The surface this antibody covers belongs to a response regulatory domain-containing protein from Paenibacillus. It consists of two helical stretches and the loops beside them, where small hydrophobic side chains lie among charged and aromatic ones.

Target sequence: MNILIIDDDFIIKGGVKRTLMKNFPDLNVYEASSTKEALVIMEVDHMDIILTDIIMPGMDGMTFIETYRNRFLDTQWIVMTGLSGNIYLRKAMQLGVKDYLLKPFSKSELSETISKLINSTESSN

Starting antibody Fv: VH: EVQLLESGPGLVKPSQTLSLTCTVSGGSVSDRHLRWSWIRQHPGKGLEWIGYIDSSGTTNYNPSLKSRVAMSVDTSKNQFSLTLSSVTAADTAVYYCARSLGSSQVLQIWGQGTLVTVSS VL: DIQMTQSPSSLSASVGDRVTIACRASQSVESFLNWYQQKPGKAPKLLIYAASTLFSGVPSRFSGSGSGTDFTLTISSVRPEDFATYFCQQSHSSPPTFGQGTKVDIK

Computed backbone of the complex, before any changes:
């Protein structure tokens, strides 16, 4: 099972990666600092879960989801957002985003969100 | 290492049906994220994508060939197949099978190709 | 269908030359443009995907650039093993379509 973290903030992305690797050792964790870098990965490797920041330089995470969700099927989208992103959360849910993480979020909030998604996927036959 | 190998008759008469099989080794046609494609290359011309099939049997065909093309997957033999009906000399080509990820159609792995000649 | 046009159709180069091959799409393919190399009697091999990303194992003398409708494959210093035909291919829309190819002959 492959997860891709998209965030231009190295500290957030590094912390998320370390938490996921510790708590979900069977996940293959990928990271990208931009939507362009994410597309390069996604063209040749299937991502089961994408955890993306909304506010980024260049293409924002909302535009990325809207533009590419139908190209990359069987992918579950989770957004990471700050408090100013509340209107983005409603639009993200309209686009079929599975869940969100409100920054700043704890290691336990991250792990619970991912665990819930993995468990629902594995119980589907 | 994943490998693809095309097999089938090298000579087909006009109006008959061309049938080709691609055998996959080192990987599985049952992987739901992969697409199994056929591409052909005409003598002195370029490459033409024919279509793909996935492990569920869902197909996507080039509209230019859709009325004559059928594809199938046989998970028990780890194979996928192409038929092209009502062939003419214009269907003479080297036929390749290939693998891609999802709808991206980046063709990462190719078979060696097999020449099919349509001649009376 | 998106038409892909390559130029030139053929070229000759000496070892060490810089070679440039152009590919134009009839409408925007964003960055979903791939390059393949084909040697006589062999299947095509993926060189570059997503316009500019080298596929695993491809020498760094190959590079790709462009977005939208105009794309370029560059060989910075041609070697004898680069004698081949090169194809661009859009993977933006179905059906994926190829350019007609550019044959590179070594003088």
């Amino acid at each position: 099972m492959n997860i891709l973290i998209i965030d231009d903030d190295f500290i957030i992305k590094g912390g998320v990666k370390r938490t996921l690797m510790k708590n979900f050792p069977d996940l293959n964790v990928y990271e990208a600092s931009s939507t362009k870098e994410a597309l390069v990965i996604m063209e040749v490797d299937h991502m089961d879960i994408i955890l993306t920041d909304i506010i980024m330089p260049g293409m924002d995470g909302m535009t990325f989801i809207e533009t590419y969700r139908n190209r990359f099927l069987d992918t579950q989208w989770i957004v990471m957002t700050g408090l100013s992103g509340n209107i983005y959360l409603r639009k993200a849910m309209q686009l079929g985003v599975k869940d969100y993480l409100l920054k700043p979020f704890s290691k336990s909030e991250l792990s619970e969100t991912i665990s819930k998604l993995i468990n629902s996927t594995e119980s589907s036959n | 290492e994943v490998q693809l190998l095309e097999s089938g008759p090298g000579l087909v008469k006009p109006s008959q049906t061309l049938s080709l099989t691609c055998t996959v080794s080192g990987g599985s046609v049952s992987d739901r994220h992969l697409r199994w494609s056929w591409i052909r290359q005409h003598p002195g011309k370029g490459l033409e994508w024919i279509g793909y099939i996935d492990s569920s049997g869902t197909t996507n065909y080039n509209p230019s060939l859709k009325s004559r093309v059928a594809m199938s997957v046989d998970t028990s033999k780890n194979q996928f197949s192409l038929t092209l009906s009502s062939v003419t000399a214009a269907d003479t080509a080297v036929y390749y099978c290939a693998r891609s990820l999802g709808s991206s159609q980046v063709l990462q792995i190719w078979g060696q190709g097999t020449l099919v000649t349509v001649s009376s | 269908d998106i038409q892909m046009t390559q130029s030139p159709s053929s070229l000759s180069a000496s070892v060490g030359d810089r070679v440039t091959i152009a590919c134009r799409a009839s409408q925007s393919v964003e960055s979903f443009l791939n390059w393949y190399q084909q040697k006589p009697g062999k299947a095509p091999k993926l060189l570059i995907y997503a316009a500019s990303t080298l596929f695993s194992g491809v020498p760094s003398r190959f590079s790709g650039s462009g977005s939208g409708t105009d794309f370029t494959l560059t060989i910075s210093s041609v070697r004898p093993e680069d004698f081949a035909t090169y194809f661009c291919q859009q993977s933006h829309s179905s059906p994926p379509t190829f350019g007609q190819g550019t044959k590179v002959d070594i003088k």

Antibody residues are marked HC (heavy chain) or LC (light chain) and numbered sequentially along each chain; unmarked residues belong to the target. In the starting model, the antibody covers L39, V40, E43 and V44 on one helix, D45 and H46 in the following loop, and Y68 and R71 on the other helix. All structures and binding outcomes here come from computation, and none has been measured. Each step edits the parent sequence, meaning the best design up to that point.

## Step 1: LC S91L

With LC S91L in CDR-L3, predicted affinity decreases. The serine hydrogen-bonds to R71 through its backbone, whereas the leucine variant cannot be placed reliably on the target. Leucine has the same backbone groups, so its bulk may be what disturbs the loop. The edit is dropped.

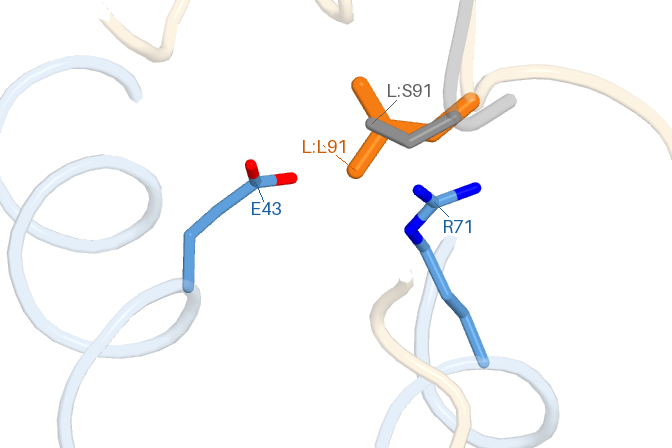
LC S91L is shown with the old side chain in gray, the new one in orange, and target residues E43 and R71 in blue. Only one of the repeated predictions is pictured each time, with dashes for its possible hydrogen bonds; some don't hold up in repeat predictions, and the text doesn't count them.

## Step 2: LC H92L

The neighboring edit, LC H92L, is predicted to be tolerated. The histidine's backbone hydrogen bond to R71 gives way to a glancing contact, apparently at little cost. With nothing gained, the parent sequence stands.

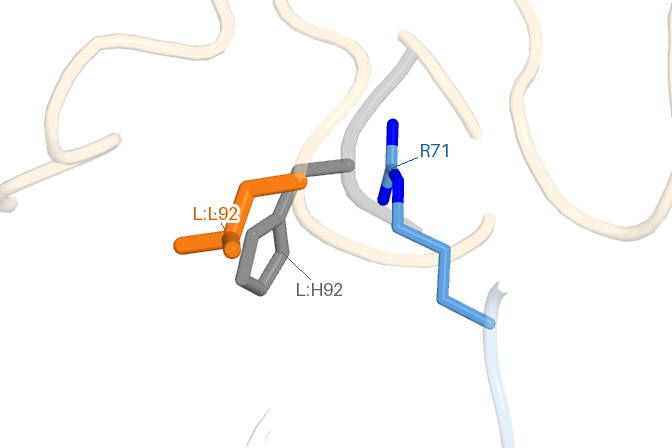
LC H92L is shown beside target R71.

## Step 3: LC F32H

Computed binding goes down sharply with LC F32H in CDR-L1. The phenylalanine rests against L39, E43, Y68 and R71, bridging both helices. Histidine is smaller and more polar, and probably fills this space poorly, although the variant's model is too uncertain to show its contacts. Phenylalanine stays.

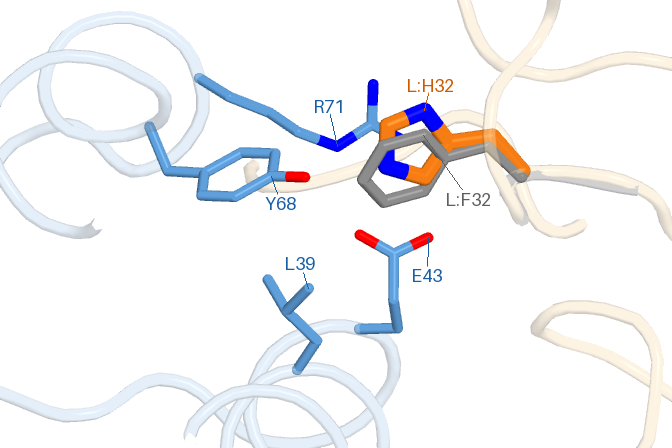
LC F32H is overlaid on the earlier design's pose, with target L39, E43, Y68 and R71.

## Step 4: LC T53G

LC T53G, in CDR-L2, ranks better. Threonine lies against V40, which glycine hardly reaches. However, LC A50 now meets V40 and E43, while LC Y49 loses its contact with E43. Removing a branched side chain may let the loop settle differently against the helix. The edit enters the parent sequence.

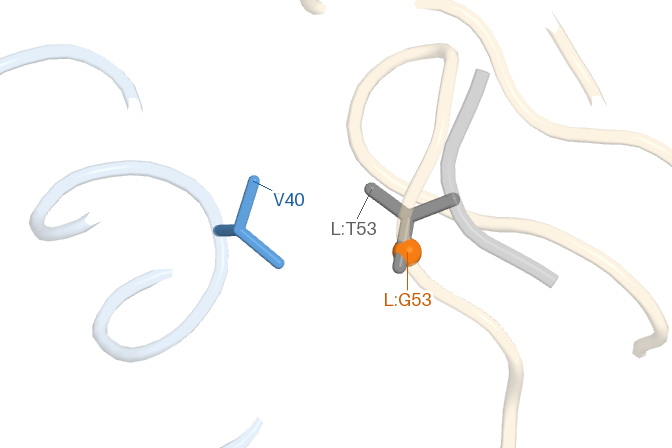
LC T53G is shown beside target V40.

## Step 5: LC H92L

On the new parent sequence, LC H92L leaves predicted affinity about the same. This time leucine keeps the backbone hydrogen bond to R71, a bond that does not use the histidine ring, while LC A50 loses contact with E43. The edit is not kept.

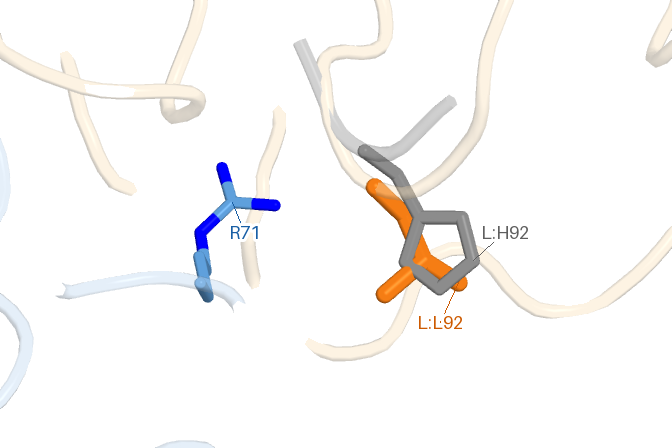
The LC H92L side chains appear with target R71.

## Step 6: HC S103D

Computed binding holds steady with HC S103D in CDR-H3. Serine hydrogen-bonds to the backbone of R71; aspartate only grazes N70, R71 and L73, and the contact between LC A50 and E43 is lost. The contacts do not explain why these losses cost so little. Serine is retained.

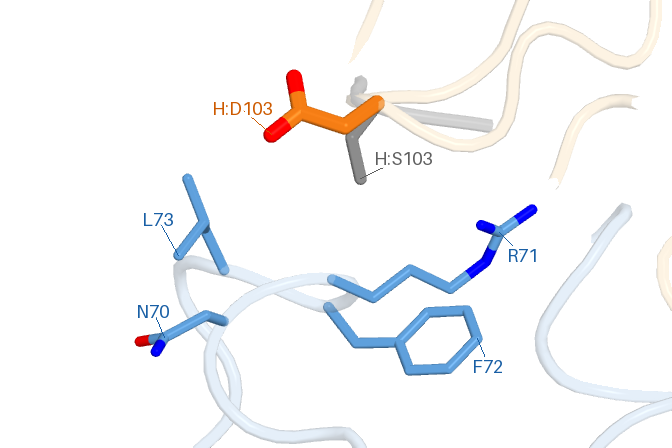
HC S103D is shown with target N70, R71, F72 and L73.

## Step 7: LC F32N

LC F32N is predicted to be severely damaging. The ring's contacts with L39, E43, Y68 and R71 give way to a complex with no dependable arrangement. A short polar amide presumably cannot replace a broad nonpolar face, and the edit is discarded.

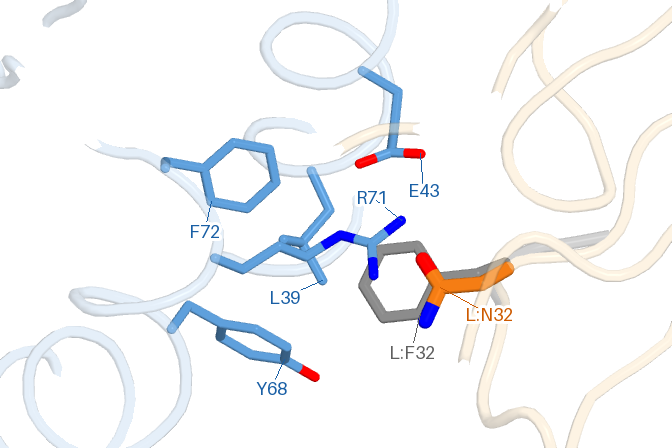
LC F32N is superimposed on the earlier design's pose, among target L39, E43, Y68, R71 and F72.

## Step 8: LC S52Y

LC S52Y, in CDR-L2, ranks level with the parent sequence. Serine just brushes V40, whereas tyrosine lies against both K36 and V40. The added contact may be too exposed to repay the cost of holding a large side chain still. The edit is set aside.

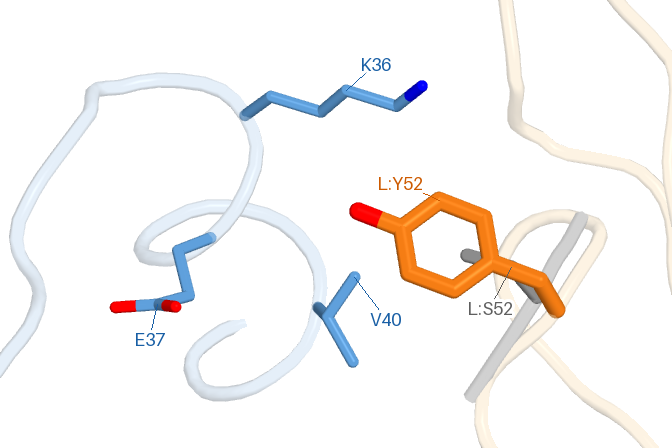
LC S52Y is shown with target K36, E37 and V40.

## Step 9: LC F32Y

Predicted affinity decreases greatly with LC F32Y. Tyrosine adds only a hydroxyl to the ring that sits among L39, E43, Y68 and R71, yet no trustworthy binding geometry emerges. Taken with histidine and asparagine, this suggests a snug site that accommodates polar groups poorly, even on an aromatic ring. Phenylalanine remains.

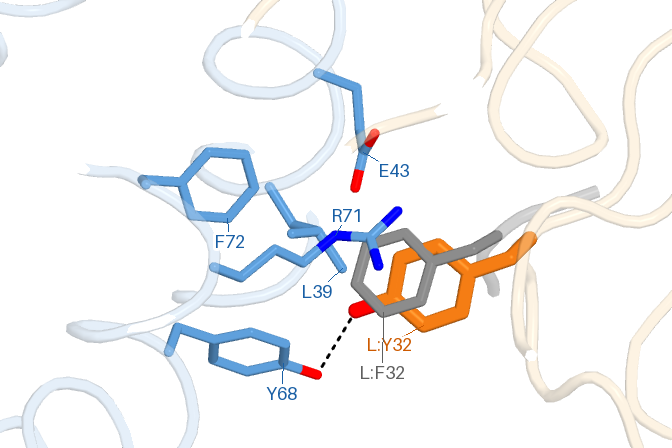
LC F32Y is shown among target L39, E43, Y68, R71 and F72.

## Step 10: HC G102K

HC G102K, in CDR-H3, is predicted to be advantageous. Glycine has no consistent contact with the target, but lysine forms a salt bridge with D74. Its long, flexible side chain carries a positive charge to this acidic loop residue, which plausibly accounts for the gain. It joins LC T53G in the parent sequence.

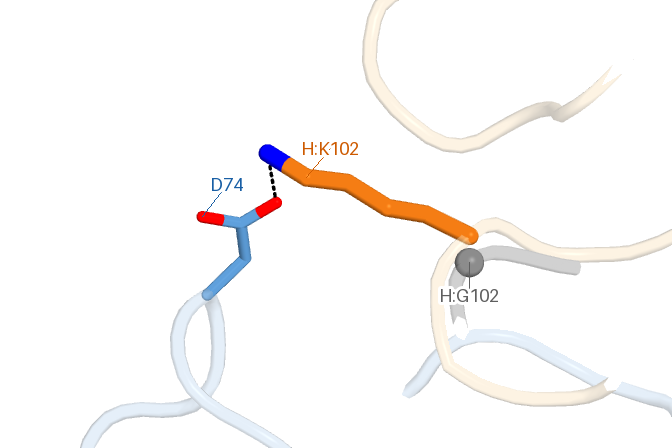
HC G102K is shown with target D74.

## Step 11: LC Y49S

The framework edit LC Y49S leaves computed binding essentially unchanged. Tyrosine leans on V40 and V44, and serine scarcely reaches either. LC F55 gains a contact with V44, which may compensate. The large ring seems dispensable, but the edit is not adopted.

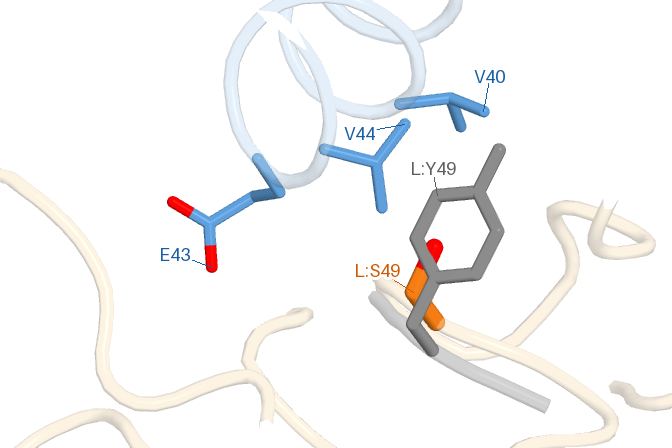
LC Y49S is shown with target V40, E43 and V44.

## Step 12: HC R32K

In CDR-H1, HC R32K is predicted to be tolerated. Arginine hydrogen-bonds to N125, the last residue of the target chain; lysine keeps the charge but only skims that residue. A bond to a chain end, which is often mobile, may be worth little. Arginine stays.

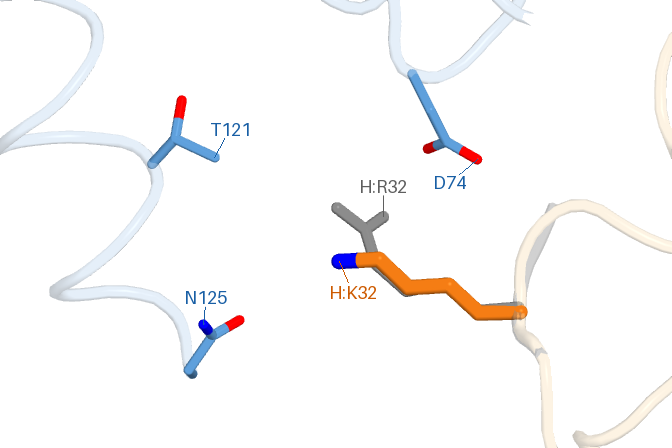
HC R32K is shown with target D74, T121 and N125.

## Step 13: HC N60D

HC N60D, in CDR-H2, ranks about the same. Neither asparagine nor aspartate makes a lasting contact with the target, so the new negative charge is probably too remote to matter. The parent sequence is unchanged.

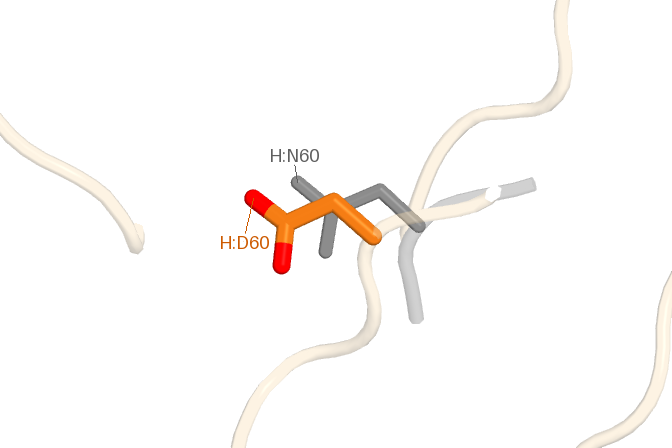
HC N60D is shown with no target residue near enough to draw.

## Step 14: LC F32N

When LC F32N is made alongside HC K102, computed binding again goes down steeply. Phenylalanine here touches E43, Y68 and R71, while the placement of the asparagine variant remains unresolved. The added salt bridge appears unable to make up for the missing ring, and the edit is rejected.

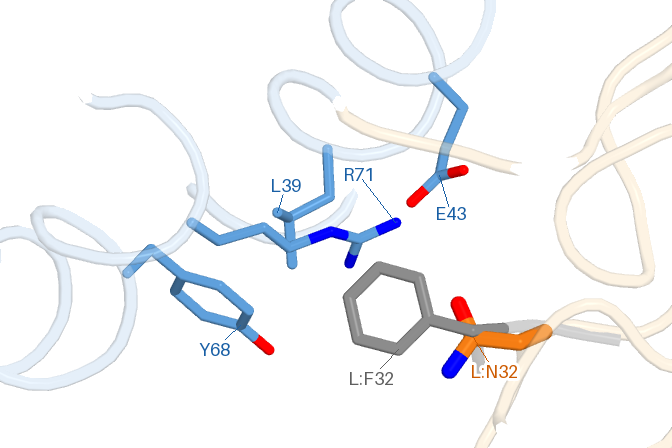
LC F32N is shown with target L39, E43, Y68 and R71.

## Step 15: LC Y49N

With LC Y49N, predicted affinity increases. Where tyrosine simply rests on V40 and V44, asparagine keeps the V44 contact and hydrogen-bonds to E43 and the backbone of V40. LC A50 trades its packing against E43 for a backbone hydrogen bond to it, and HC L101 and HC S104 both gain packing contacts with E43.

Serine at this position brings no gain, so removing the ring is unlikely to be the whole explanation. The amide seems to have the reach and hydrogen-bond geometry to engage the helix. The edit is carried forward.

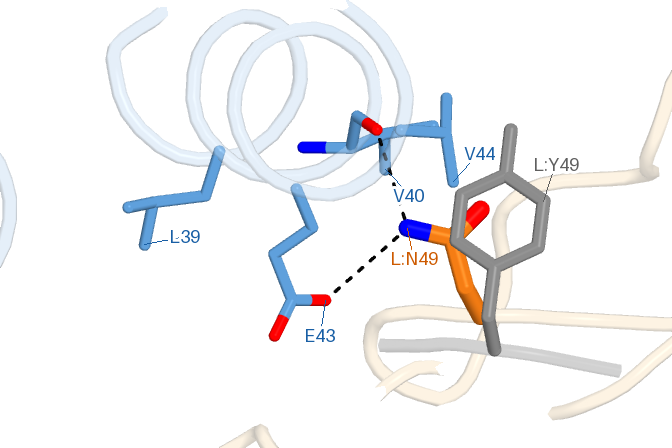
LC Y49N is shown with target L39, V40, E43 and V44.

## Step 16: HC S104A

HC S104A, in CDR-H3, makes little difference to predicted affinity. Serine both touches E43 and hydrogen-bonds to its backbone; alanine keeps only the packing. The fit of a small side chain may therefore matter more than the hydroxyl. The parent sequence keeps serine.

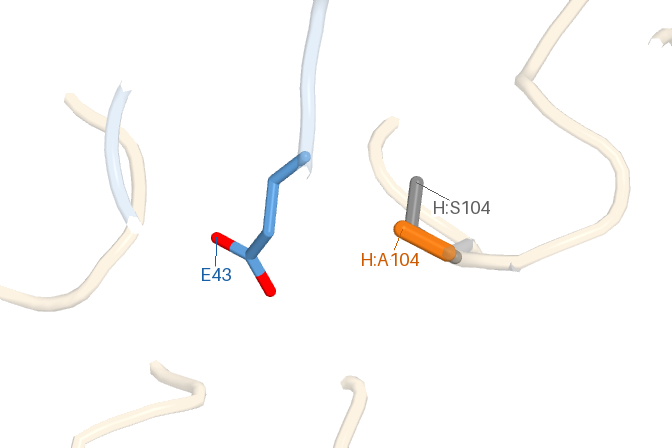
HC S104A is shown beside target E43.

## What the predictions favor

The best design overall carries LC T53G, HC G102K and LC Y49N. It ranks far better than the starting antibody, and its interface is modelled with confidence.

Final sequence: VH: EVQLLESGPGLVKPSQTLSLTCTVSGGSVSDRHLRWSWIRQHPGKGLEWIGYIDSSGTTNYNPSLKSRVAMSVDTSKNQFSLTLSSVTAADTAVYYCARSLKSSQVLQIWGQGTLVTVSS VL: DIQMTQSPSSLSASVGDRVTIACRASQSVESFLNWYQQKPGKAPKLLINAASGLFSGVPSRFSGSGSGTDFTLTISSVRPEDFATYFCQQSHSSPPTFGQGTKVDIK

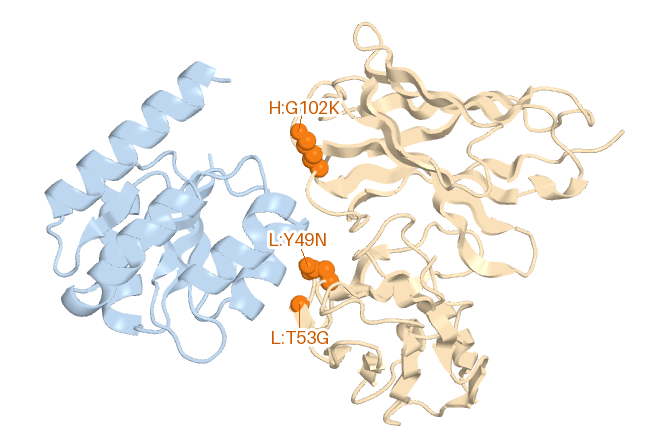
The whole final complex is shown with the target in pale blue, the antibody in pale orange, and side chains that differ from the start as orange spheres.

The predictions favor a binder that spans both helices with phenylalanine at LC 32 and surrounds E43 with residues from both chains. Along V40, E43 and V44, they prefer a compact hydrogen-bonding amide at LC 49 and glycine at LC 53, with LC A50 close to the helix. At D74 they favor a long, positive side chain at HC 102, and HC R32 also forms a salt bridge there in the final model. HC L101 covers E43 through H46, though no edit tests its importance.

The edits to avoid are polar replacements for LC F32, even tyrosine, and bulky leucine in place of the small serine at LC 91. The substitutions tried at LC 52, LC 92, HC 32, HC 60, HC 103 and HC 104 bring no clear predicted benefit. On this surface, computed binding favors keeping the nonpolar ring and giving E43 and D74 well-placed polar partners over simply adding bulk.